# Designing an antibody Fv against a Tetragenococcus EIIA protein

An arginine on one of the target's helices stood out at this site, met by side chains from both antibody chains. It belonged to a PTS EIIA type-2 domain-containing protein from Tetragenococcus. Every structure and binding effect described here was computed rather than measured.

Target sequence: MKHDQLFNIYKEQNFSSKEEILTFLSKESCKYTGISNIEFKNEILKREEQGSIEIAPGVLLPHFESSSFIKSKIFILPIKPEIKEWNEEIQNVHLVIAILLKTDEDSSIKQKITQFTRKLADDDYLDRLMNAETKNNN

Starting Fv: VH: QVQLQQWGAGLLKPSETLSLTCAVYGGSFRKAILSWIRQPPGKGLEWIGEIHLLRIIYYNPSLKSRVTMSVDTSKNQFSLKVSSVTAADTAVYFCARIEAVKQDQLVWGKGTTVTVSS VL: QSVLTQPPSASGTPGQRVSISCSGSSSDDGFEFVWWYQQLPGTAPKLLIFNNNKRPSGVPDRFSGSKSGTSASLAISGLRSEDEADYYCAAQLKSTGGIVFGTGTKVTVL

Backbone model:
């Protein structure tokens, strides 16, 4: 029985604000990882206070580790149309990638996460994620 | 511009613990890969280990039993400890920082010369 | 542990093309991401190539990288006296996720 995937790619979602995106991510995180909605939002805000989550113009990589996760997940959200203002420093957001790491995660899953992060340096790969190619992605 | 400043004791006796610290200035700490590399006199570069996003740590297997790396996020600092040093640990030790995604943003520290007396 | 093998030296005259190989052992399952560094005597290394074949801003286009399977190559076209330095490859091993450096190549401009 196969029921564990690291990646979820969401397309055709209507988001008009940061708040809607955070609410969506918190619900999906709760569903797949068991973290509470309140804890998820607090951790994201805490991460933003520790430095920018923007990795390229309009591409955000919110990420945190928690013992509250029952498993790790990567959520990929193409944003069309883009969010004009995320905060005072970040504008024109068109891709949000959330990395949620379970505390004491298996080394094979950690390796997949770091391999994925390195691929984000490739503009062609980012373009493929924006087009939401969900099958055979990786 | 991102800069690294590194420090620590440069002269050790065998069996002591090497301890080095690297501070990151002018750049994001939380989305970077943080590394330690060493170079023995007249020899090539040896990767000691790195701290990825989310504090995922990889160590060089040949050094893993003696090496500990750590992060102090509040000070934007990361550290290296090498226990039970011998003359074979004599080297210039470099810290390095790269953006996890935009890997063209790589900065090295100036290096710390560590000598383990015989 | 795995080793990235480079020729110990390479040389050329000004204007020539020099290539430096970087090879993993046959026991490796390959490499994912390759970096190339230039190191002048007494200094920290400088990044020339990342992600197999990409140049950072400020690196001349006469430096180029390539990767094929367990093998990578740095080419320096239009060789100049200022290119005389040590050159190192580095890569992430597919099997372990760890990083290894190459053995280093001293480039001499004749």
């Amino acid at each position: 029985m196969k029921h564990d995937q690291l990646f979820n790619i969401y397309k055709e979602q209507n988001f008009s604000s940061k708040e809607e995106i955070l609410t969506f991510l918190s619900k999906e995180s709760c569903k797949y990882t068991g973290i509470s909605n309140i804890e998820f939002k607090n951790e994201i805000l805490k991460r933003e206070e520790q430095g920018s989550i923007e990795i390229a113009p309009g591409v955000l990589l919110p990420h945190f580790e928690s013992s509250s996760f029952i498993k790790s997940k990567i959520f990929i959200l193409p944003i069309k149309p883009e969010i004009k203002e995320w905060n005072e420093e970040i504008q024109n957001v068109h891709l949000v990638i959330a990395i949620l790491l379970k505390t004491d995660e298996d080394s094979s899953i950690k390796q997949k996460i770091t391999q994925f992060t390195r691929k984000l340096a490739d503009d062609d790969y980012l373009d493929r994620l924006m087009n939401a190619e969900t099958k055979n992605n990786n | 511009q991102v800069q690294l400043q590194q420090w620590g004791a440069g002269l050790l006796k065998p069996s002591e613990t090497l301890s080095l610290t690297c501070a990151v200035y002018g750049g994001s700490f939380r989305k970077a890969i943080l590394s330690w590399i060493r170079q023995p006199p007249g020899k090539g570069l040896e990767w000691i280990g790195e701290i990825h996003l989310l504090r995922i740590i990889y160590y060089n297997p040949s050094l893993k039993s003696r090496v500990t790396m750590s992060v102090d996020t509040s000070k934007n600092q990361f550290s290296l400890k090498v226990s039970s040093v011998t003359a074979a640990d004599t080297a210039v030790y470099f810290c390095a920082r790269i953006e996890a995604v935009k890997q063209d943003q790589l900065v090295w520290g100036k290096g710390t010369t560590v000598t383990v007396s015989s | 542990q795995s080793v990235l093998t480079q020729p110990p030296s390479a040389s050329g005259t000004p204007g020539q093309r020099v290539s430096i190989s970087c090879s993993g052992s046959s026991s490796d399952d390959g490499f994912e991401f390759v970096w190339w560094y230039q190191q002048l005597p007494g200094t920290a290394p400088k990044l020339l190539i990342f992600n197999n074949n990409k140049r950072p801003s400020g690196v001349p286009d006469r430096f180029s990288g390539s990767k094929s399977g367990t093998s990578a190559s740095l080419a320096i076209s239009g060789l100049r006296s200022e290119d005389e330095a040590d050159y190192y490859c580095a890569a992430q091993l597919k099997s372990t996720g760890g990083i290894v450096f190459g053995t280093g190549t001293k480039v001499t401009v004749l």

Numbering runs sequentially along each chain. Binder residues carry VH or VL, and unlabelled residues are the target's.

That arginine, Arg118, began among VH Glu50 and His52 and VL Phe33, Trp35 and Gln92. Nearby, VH Leu54 lay against a strand surface formed by His63, Phe64, Glu65, Ile99 and Leu101.

## 1. VH L53Y and VL N51S

With VH L53Y and VL N51S, the modelled interaction got weaker. The CDR-H2 tyrosine kept His63 and added Leu61, while the serine stayed peripheral. However, neighbouring VH Leu54 lost Phe64 and Leu101, suggesting that the loop sat less well.

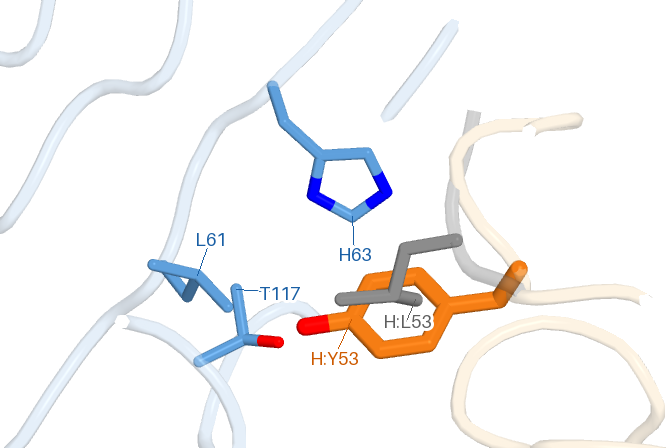
VH L53Y beside Leu61, His63 and Thr117, with the old side chain gray, the new one orange and target residues blue. These views use one predicted model apiece and draw its polar contacts as dashes; the text counts only contacts that most of the models share.

## 2. VH H52D and Q103I

VH H52D with Q103I was predicted to destabilize the complex severely. The histidine had touched Thr114 and hydrogen-bonded to Arg118, and the CDR-H3 glutamine had rested against Ala121. The mutant could not be placed reliably, leaving the cause unknown.

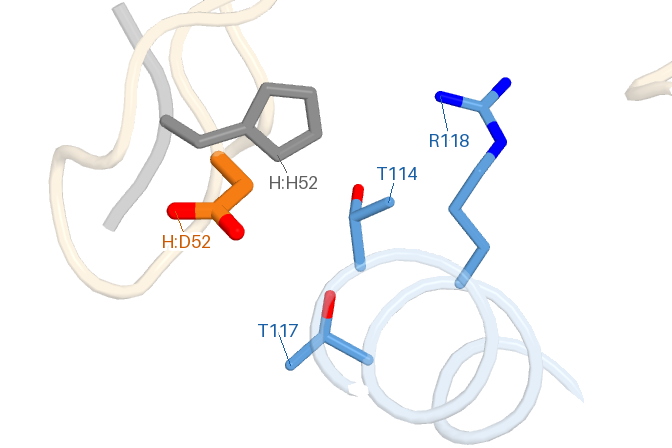
VH H52D with Thr114, Thr117 and Arg118.

## 3. VH H52S, VH V101Y and VL F33Y

Predicted affinity decreased with VH H52S, VH V101Y and VL F33Y. The serine gave up Thr114, and VH Tyr101 traded the valine's hydrophobic partners, Ile55 and Leu120, for Ala56 and Pro57. VL Tyr33 gained a hydrogen bond to Asp122, but the binder shifted and VH Leu54 again lost Phe64 and Leu101. Those nonpolar losses plausibly outweighed the gain.

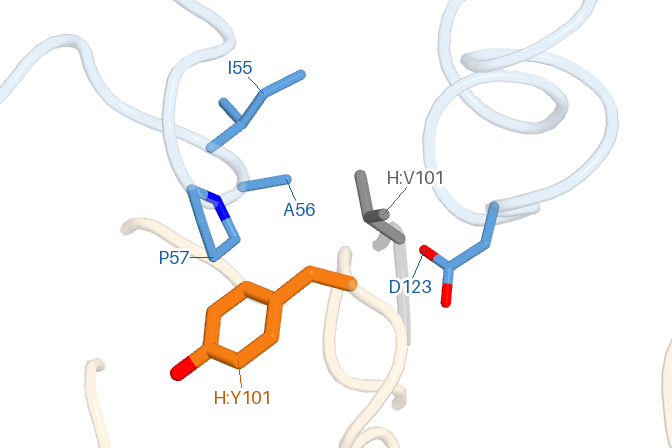
VH V101Y with Ile55, Ala56 and Pro57, the old binder laid onto the new pose.

## 4. VH Y58N and VL G97I

VH Y58N and VL G97I left predicted affinity about the same, so the starting design remained the running best. The asparagine surrendered the tyrosine's hydrogen bond and close fit with Thr114, while the CDR-L3 isoleucine reached Gln111. Loss and gain may have cancelled.

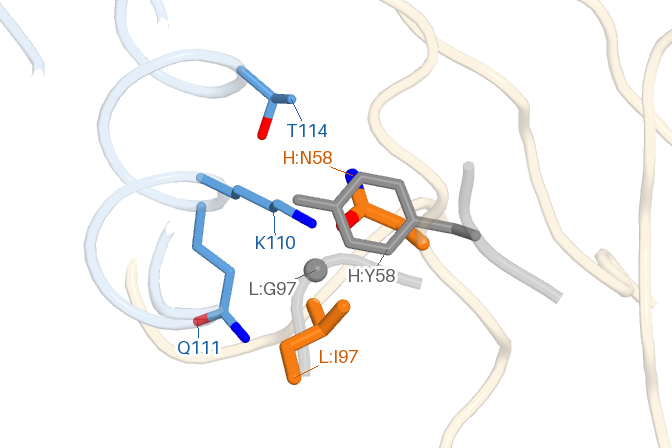
VH Y58N and VL G97I with Lys110, Gln111 and Thr114.

## 5. VH R30N and VL F33S

The pair VH R30N and VL F33S was computed to be roughly neutral and was not kept. In CDR-H1, asparagine replaced a positive charge near Arg47 with a hydrogen bond to it. Perhaps offsetting this, the serine lost the ring's contacts with Arg118 and Lys119, and the salt bridge from VL Lys54 to Asp122 disappeared.

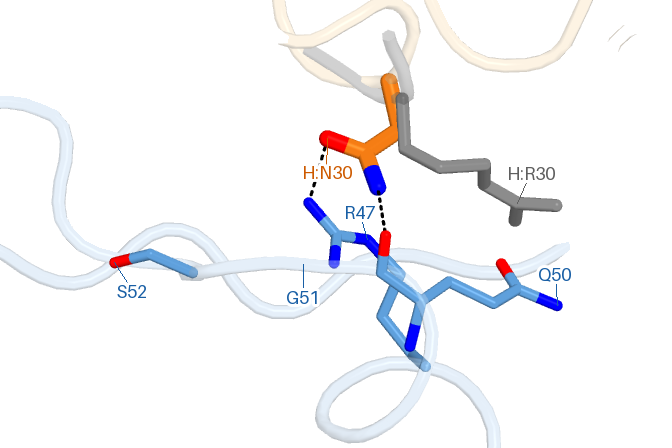
VH R30N with Arg47, Gln50, Gly51 and Ser52.

## 6. VL Q92W and G97V

The mutant carrying VL Q92W and G97V was predicted to bind more tightly and became the running best. Tryptophan lay against Arg118 without the glutamine's hydrogen bond, and valine reached Gln111 and Thr114, where glycine had offered little. Arg118 lost its bonds to VH Glu50 and His52 but gained one to the VL Thr96 backbone. A broad aromatic ring suits arginine's flat, charged end, although either mutation could have driven the gain.

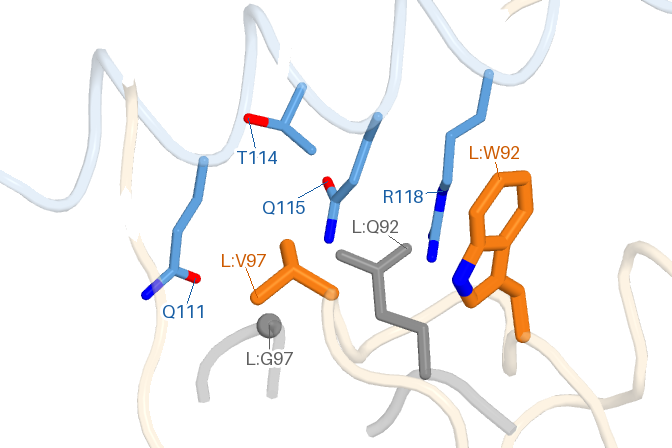
VL G97V and Q92W with Gln111, Thr114, Gln115 and Arg118.

## 7. VH L53P and VL E32R

VH L53P with VL E32R was computed to be strongly unfavorable. The leucine had only grazed Leu61 and His63, whereas the glutamate had formed a salt bridge with Arg118. No trustworthy arrangement emerged, so distortion of CDR-H2 by proline was only a possible explanation.

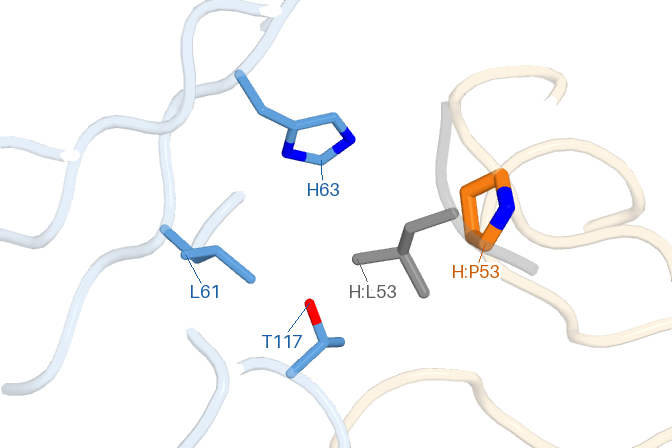
VH L53P with Leu61, His63 and Thr117.

## 8. VH I56W and VL L93D

After VH I56W and VL L93D, the modelled interaction got much weaker. Tryptophan retained Leu101 and Lys110 and added Ile113, but the binder moved and VH Leu54 lost Phe64. Backbone hydrogen bonds from VL positions 93 and 96 to Arg118 vanished, although the VH Glu50 salt bridge returned. Either the added bulk or the altered CDR-L3 could have upset the fit.

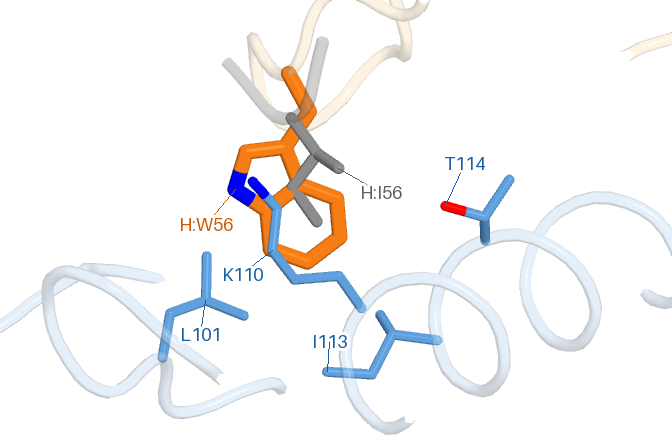
VH I56W with Leu101, Lys110, Ile113 and Thr114.

## 9. VH K31G and V101T

The VH K31G and V101T mutant was predicted to bind more weakly. Glycine dropped the lysine's hydrogen bond to the Glu54 backbone. Threonine kept Ile55 and Leu120, even bonding to the Ile55 backbone, but lost Ala121. This patch may prefer a wholly nonpolar partner, though the glycine could equally have been responsible.

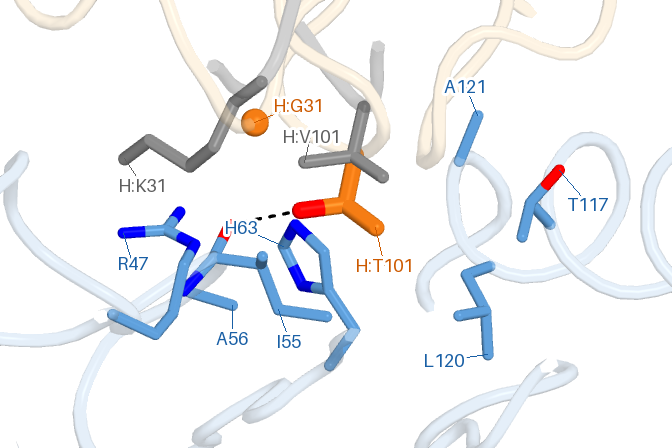
VH V101T and K31G with Arg47, Ile55, Leu120 and Ala121.

## 10. VH R30N and VL E32R

Predicted affinity increased with VH R30N and VL E32R, and both joined the running best. Asparagine removed the like charge beside Arg47 and hydrogen-bonded to the Gln50 backbone. The CDR-L1 arginine exchanged a salt bridge with Arg118 for a hydrogen bond to Gln115 and contact with Lys119, while VH Glu50 regained Arg118.

Both mutations had appeared earlier with other partners. In hindsight, proline was the likelier problem in mutant 7.

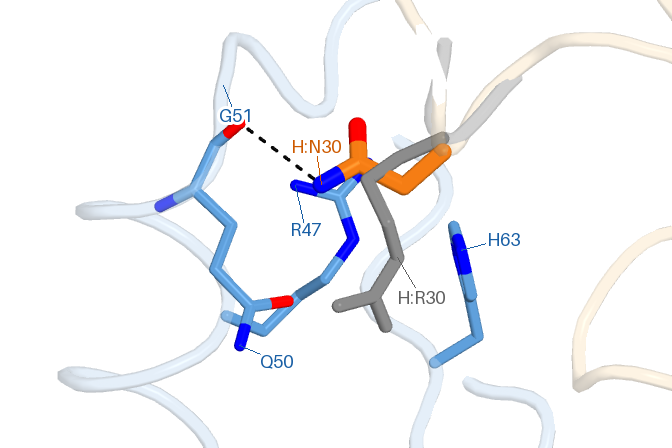
VH R30N with Arg47, Gln50, Gly51 and His63.

## 11. VH H52F, VH L53N and VL G98E

Together, VH H52F, VH L53N and VL G98E were predicted to destabilize the complex greatly. The histidine had met Thr114, the leucine had met His63, and the glycine had skimmed Arg118. Without a dependable model of the mutant complex, these contacts could not explain the loss.

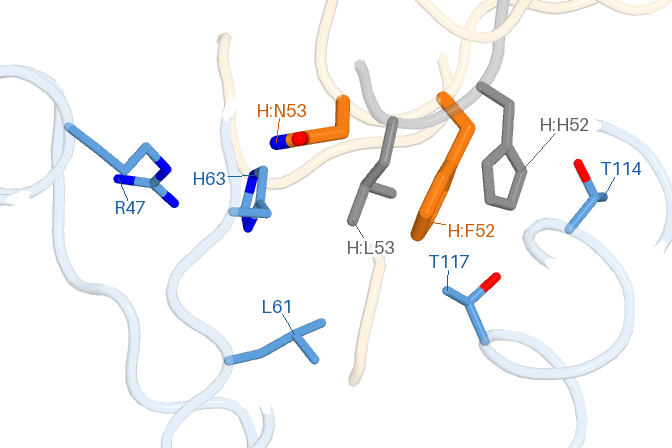
VH L53N and H52F with His63, Thr114 and Thr117, the mutant laid onto the earlier pose.

## 12. VH L53H and L54F

VH L53H and L54F sharply decreased predicted affinity. Both leucines had touched His63, and VH Leu54 had also nestled against Phe64, Ile99 and Leu101. Rigid rings may have fitted this surface poorly, but the mutant's placement was too uncertain to tell.

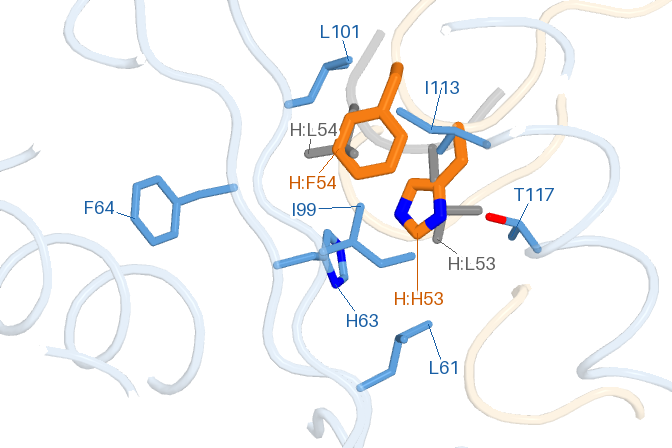
VH L54F and L53H with His63, Phe64, Ile99 and Leu101.

## 13. VH L54H and VL F33W

With VH L54H and VL F33W, the Fv was predicted to bind far more weakly. A polar ring replaced the leucine on the strand surface, and a larger ring replaced the phenylalanine beside Ala121. No reliable complex resulted. The repeated loss hinted that VH Leu54 mattered, although it was never changed alone.

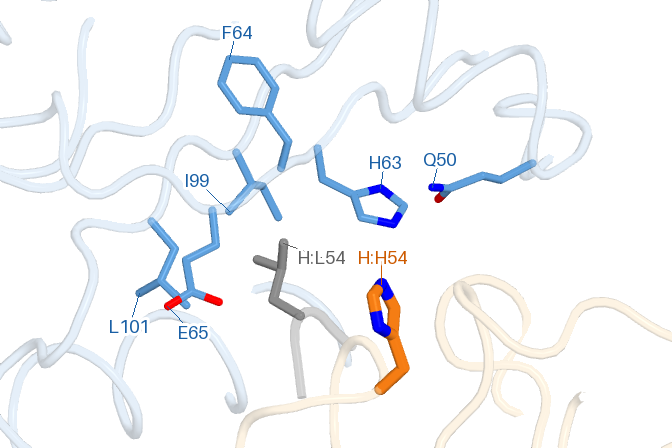
VH L54H with His63, Phe64, Ile99 and Leu101, the mutant laid onto the earlier pose.

## 14. VH K31S and K102Q

The modelled interaction was essentially unchanged by VH K31S and K102Q, and neither was retained. VH Lys31 had engaged Ser52 and the Glu54 backbone, and VH Lys102 had touched Ala56. Their replacements made only glancing contact. New contacts from VH Gln103 to Ala121 and VL Phe33 to Asp122 may have compensated.

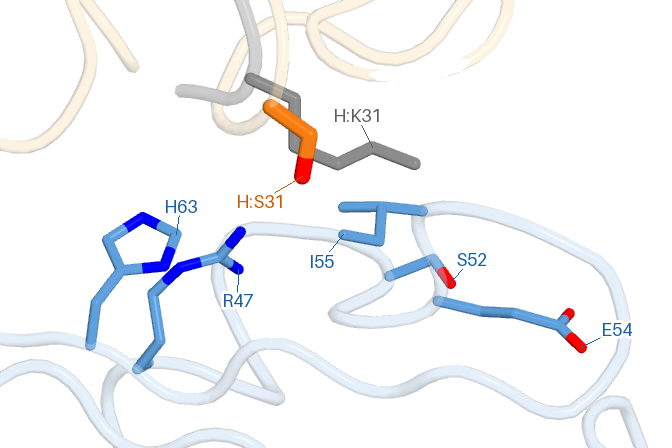
VH K31S with Arg47, Ser52, Glu54 and Ile55.

## 15. VH I56V and K102M

VH I56V plus K102M was computed to be highly unfavorable. The isoleucine had leaned on Leu101 and Lys110, and the lysine on Ala56. No convincing placement was found, and the old contacts did not explain so large an effect from such modest changes.

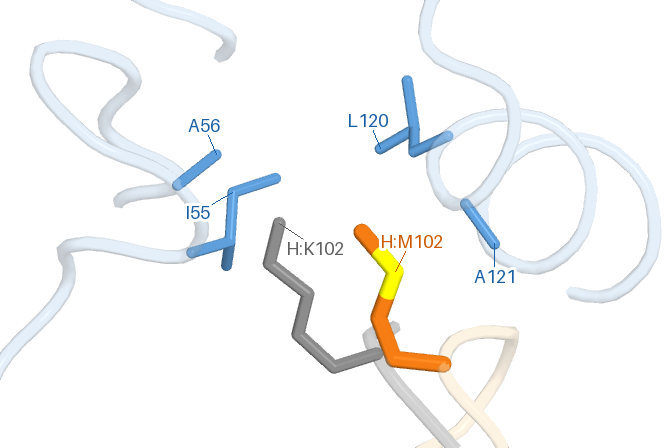
VH K102M with Ile55, Ala56, Leu120 and Ala121, the mutant laid onto the earlier pose.

## 16. VH K31N, H52G and A100I

VH K31N, H52G and A100I were predicted to stabilize the complex, and all were kept. Asparagine exchanged the Glu54 backbone bond for hydrogen bonds to Arg47 and the Ser52 backbone. Both it and the CDR-H3 isoleucine touched Ile55, whereas the alanine had only brushed Thr117. Glycine gave up Thr114, so the histidine was dispensable in this combination, perhaps because of the gains around Ile55.

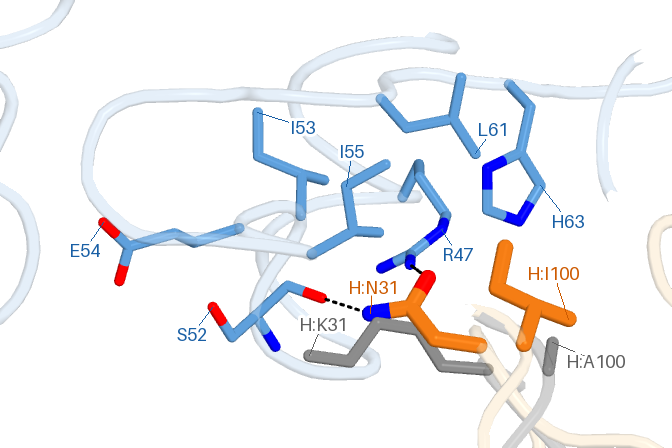
VH K31N and A100I with Arg47, Ser52, Glu54 and Ile55.

## What the predictions favored

Mutant 16 was the overall best, with a confidently modelled interface and far stronger predicted binding than the start. It carried VH R30N, K31N, H52G and A100I, with VL E32R, Q92W and G97V.

Final Fv: VH: QVQLQQWGAGLLKPSETLSLTCAVYGGSFNNAILSWIRQPPGKGLEWIGEIGLLRIIYYNPSLKSRVTMSVDTSKNQFSLKVSSVTAADTAVYFCARIEIVKQDQLVWGKGTTVTVSS VL: QSVLTQPPSASGTPGQRVSISCSGSSSDDGFRFVWWYQQLPGTAPKLLIFNNNKRPSGVPDRFSGSKSGTSASLAISGLRSEDEADYYCAAWLKSTVGIVFGTGTKVTVL

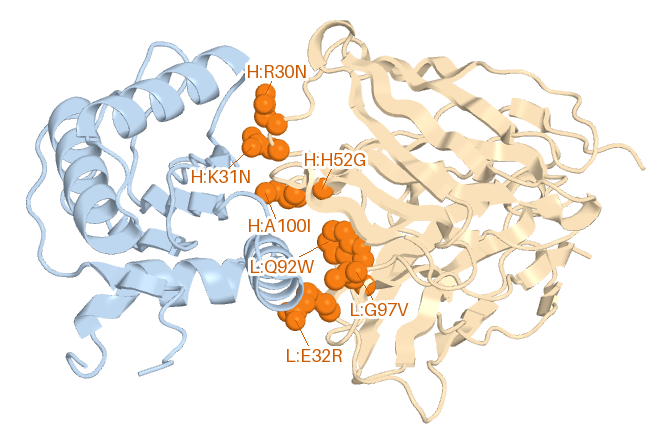
The whole final complex, with the target pale blue, the binder pale orange and side chains that differ from the start as orange spheres.

Because mutations always came in groups, preferences at single positions remained inferences. Around Arg118, the predictions favored an aromatic face at VL 92, an acid at VH 50 and backbone hydrogen bonds from CDR-L3. Alongside these, VL Val97 covered Gln111 and the long side chain of VL Arg32 reached Gln115 and Lys119.

Elsewhere, they favored aliphatic side chains: VH Leu53, Leu54 and Ile56 on the strand surface, and VH Ile100 and Val101 at Ile55. Beside Arg47, they preferred neutral hydrogen-bonding residues at VH 30 and 31 to positive charges.

The combinations to avoid were those that put rings at VH 53, 54, 56 or 101, or made those side chains shorter or more polar. Even when such mutants gained contacts, their predicted binding was weaker.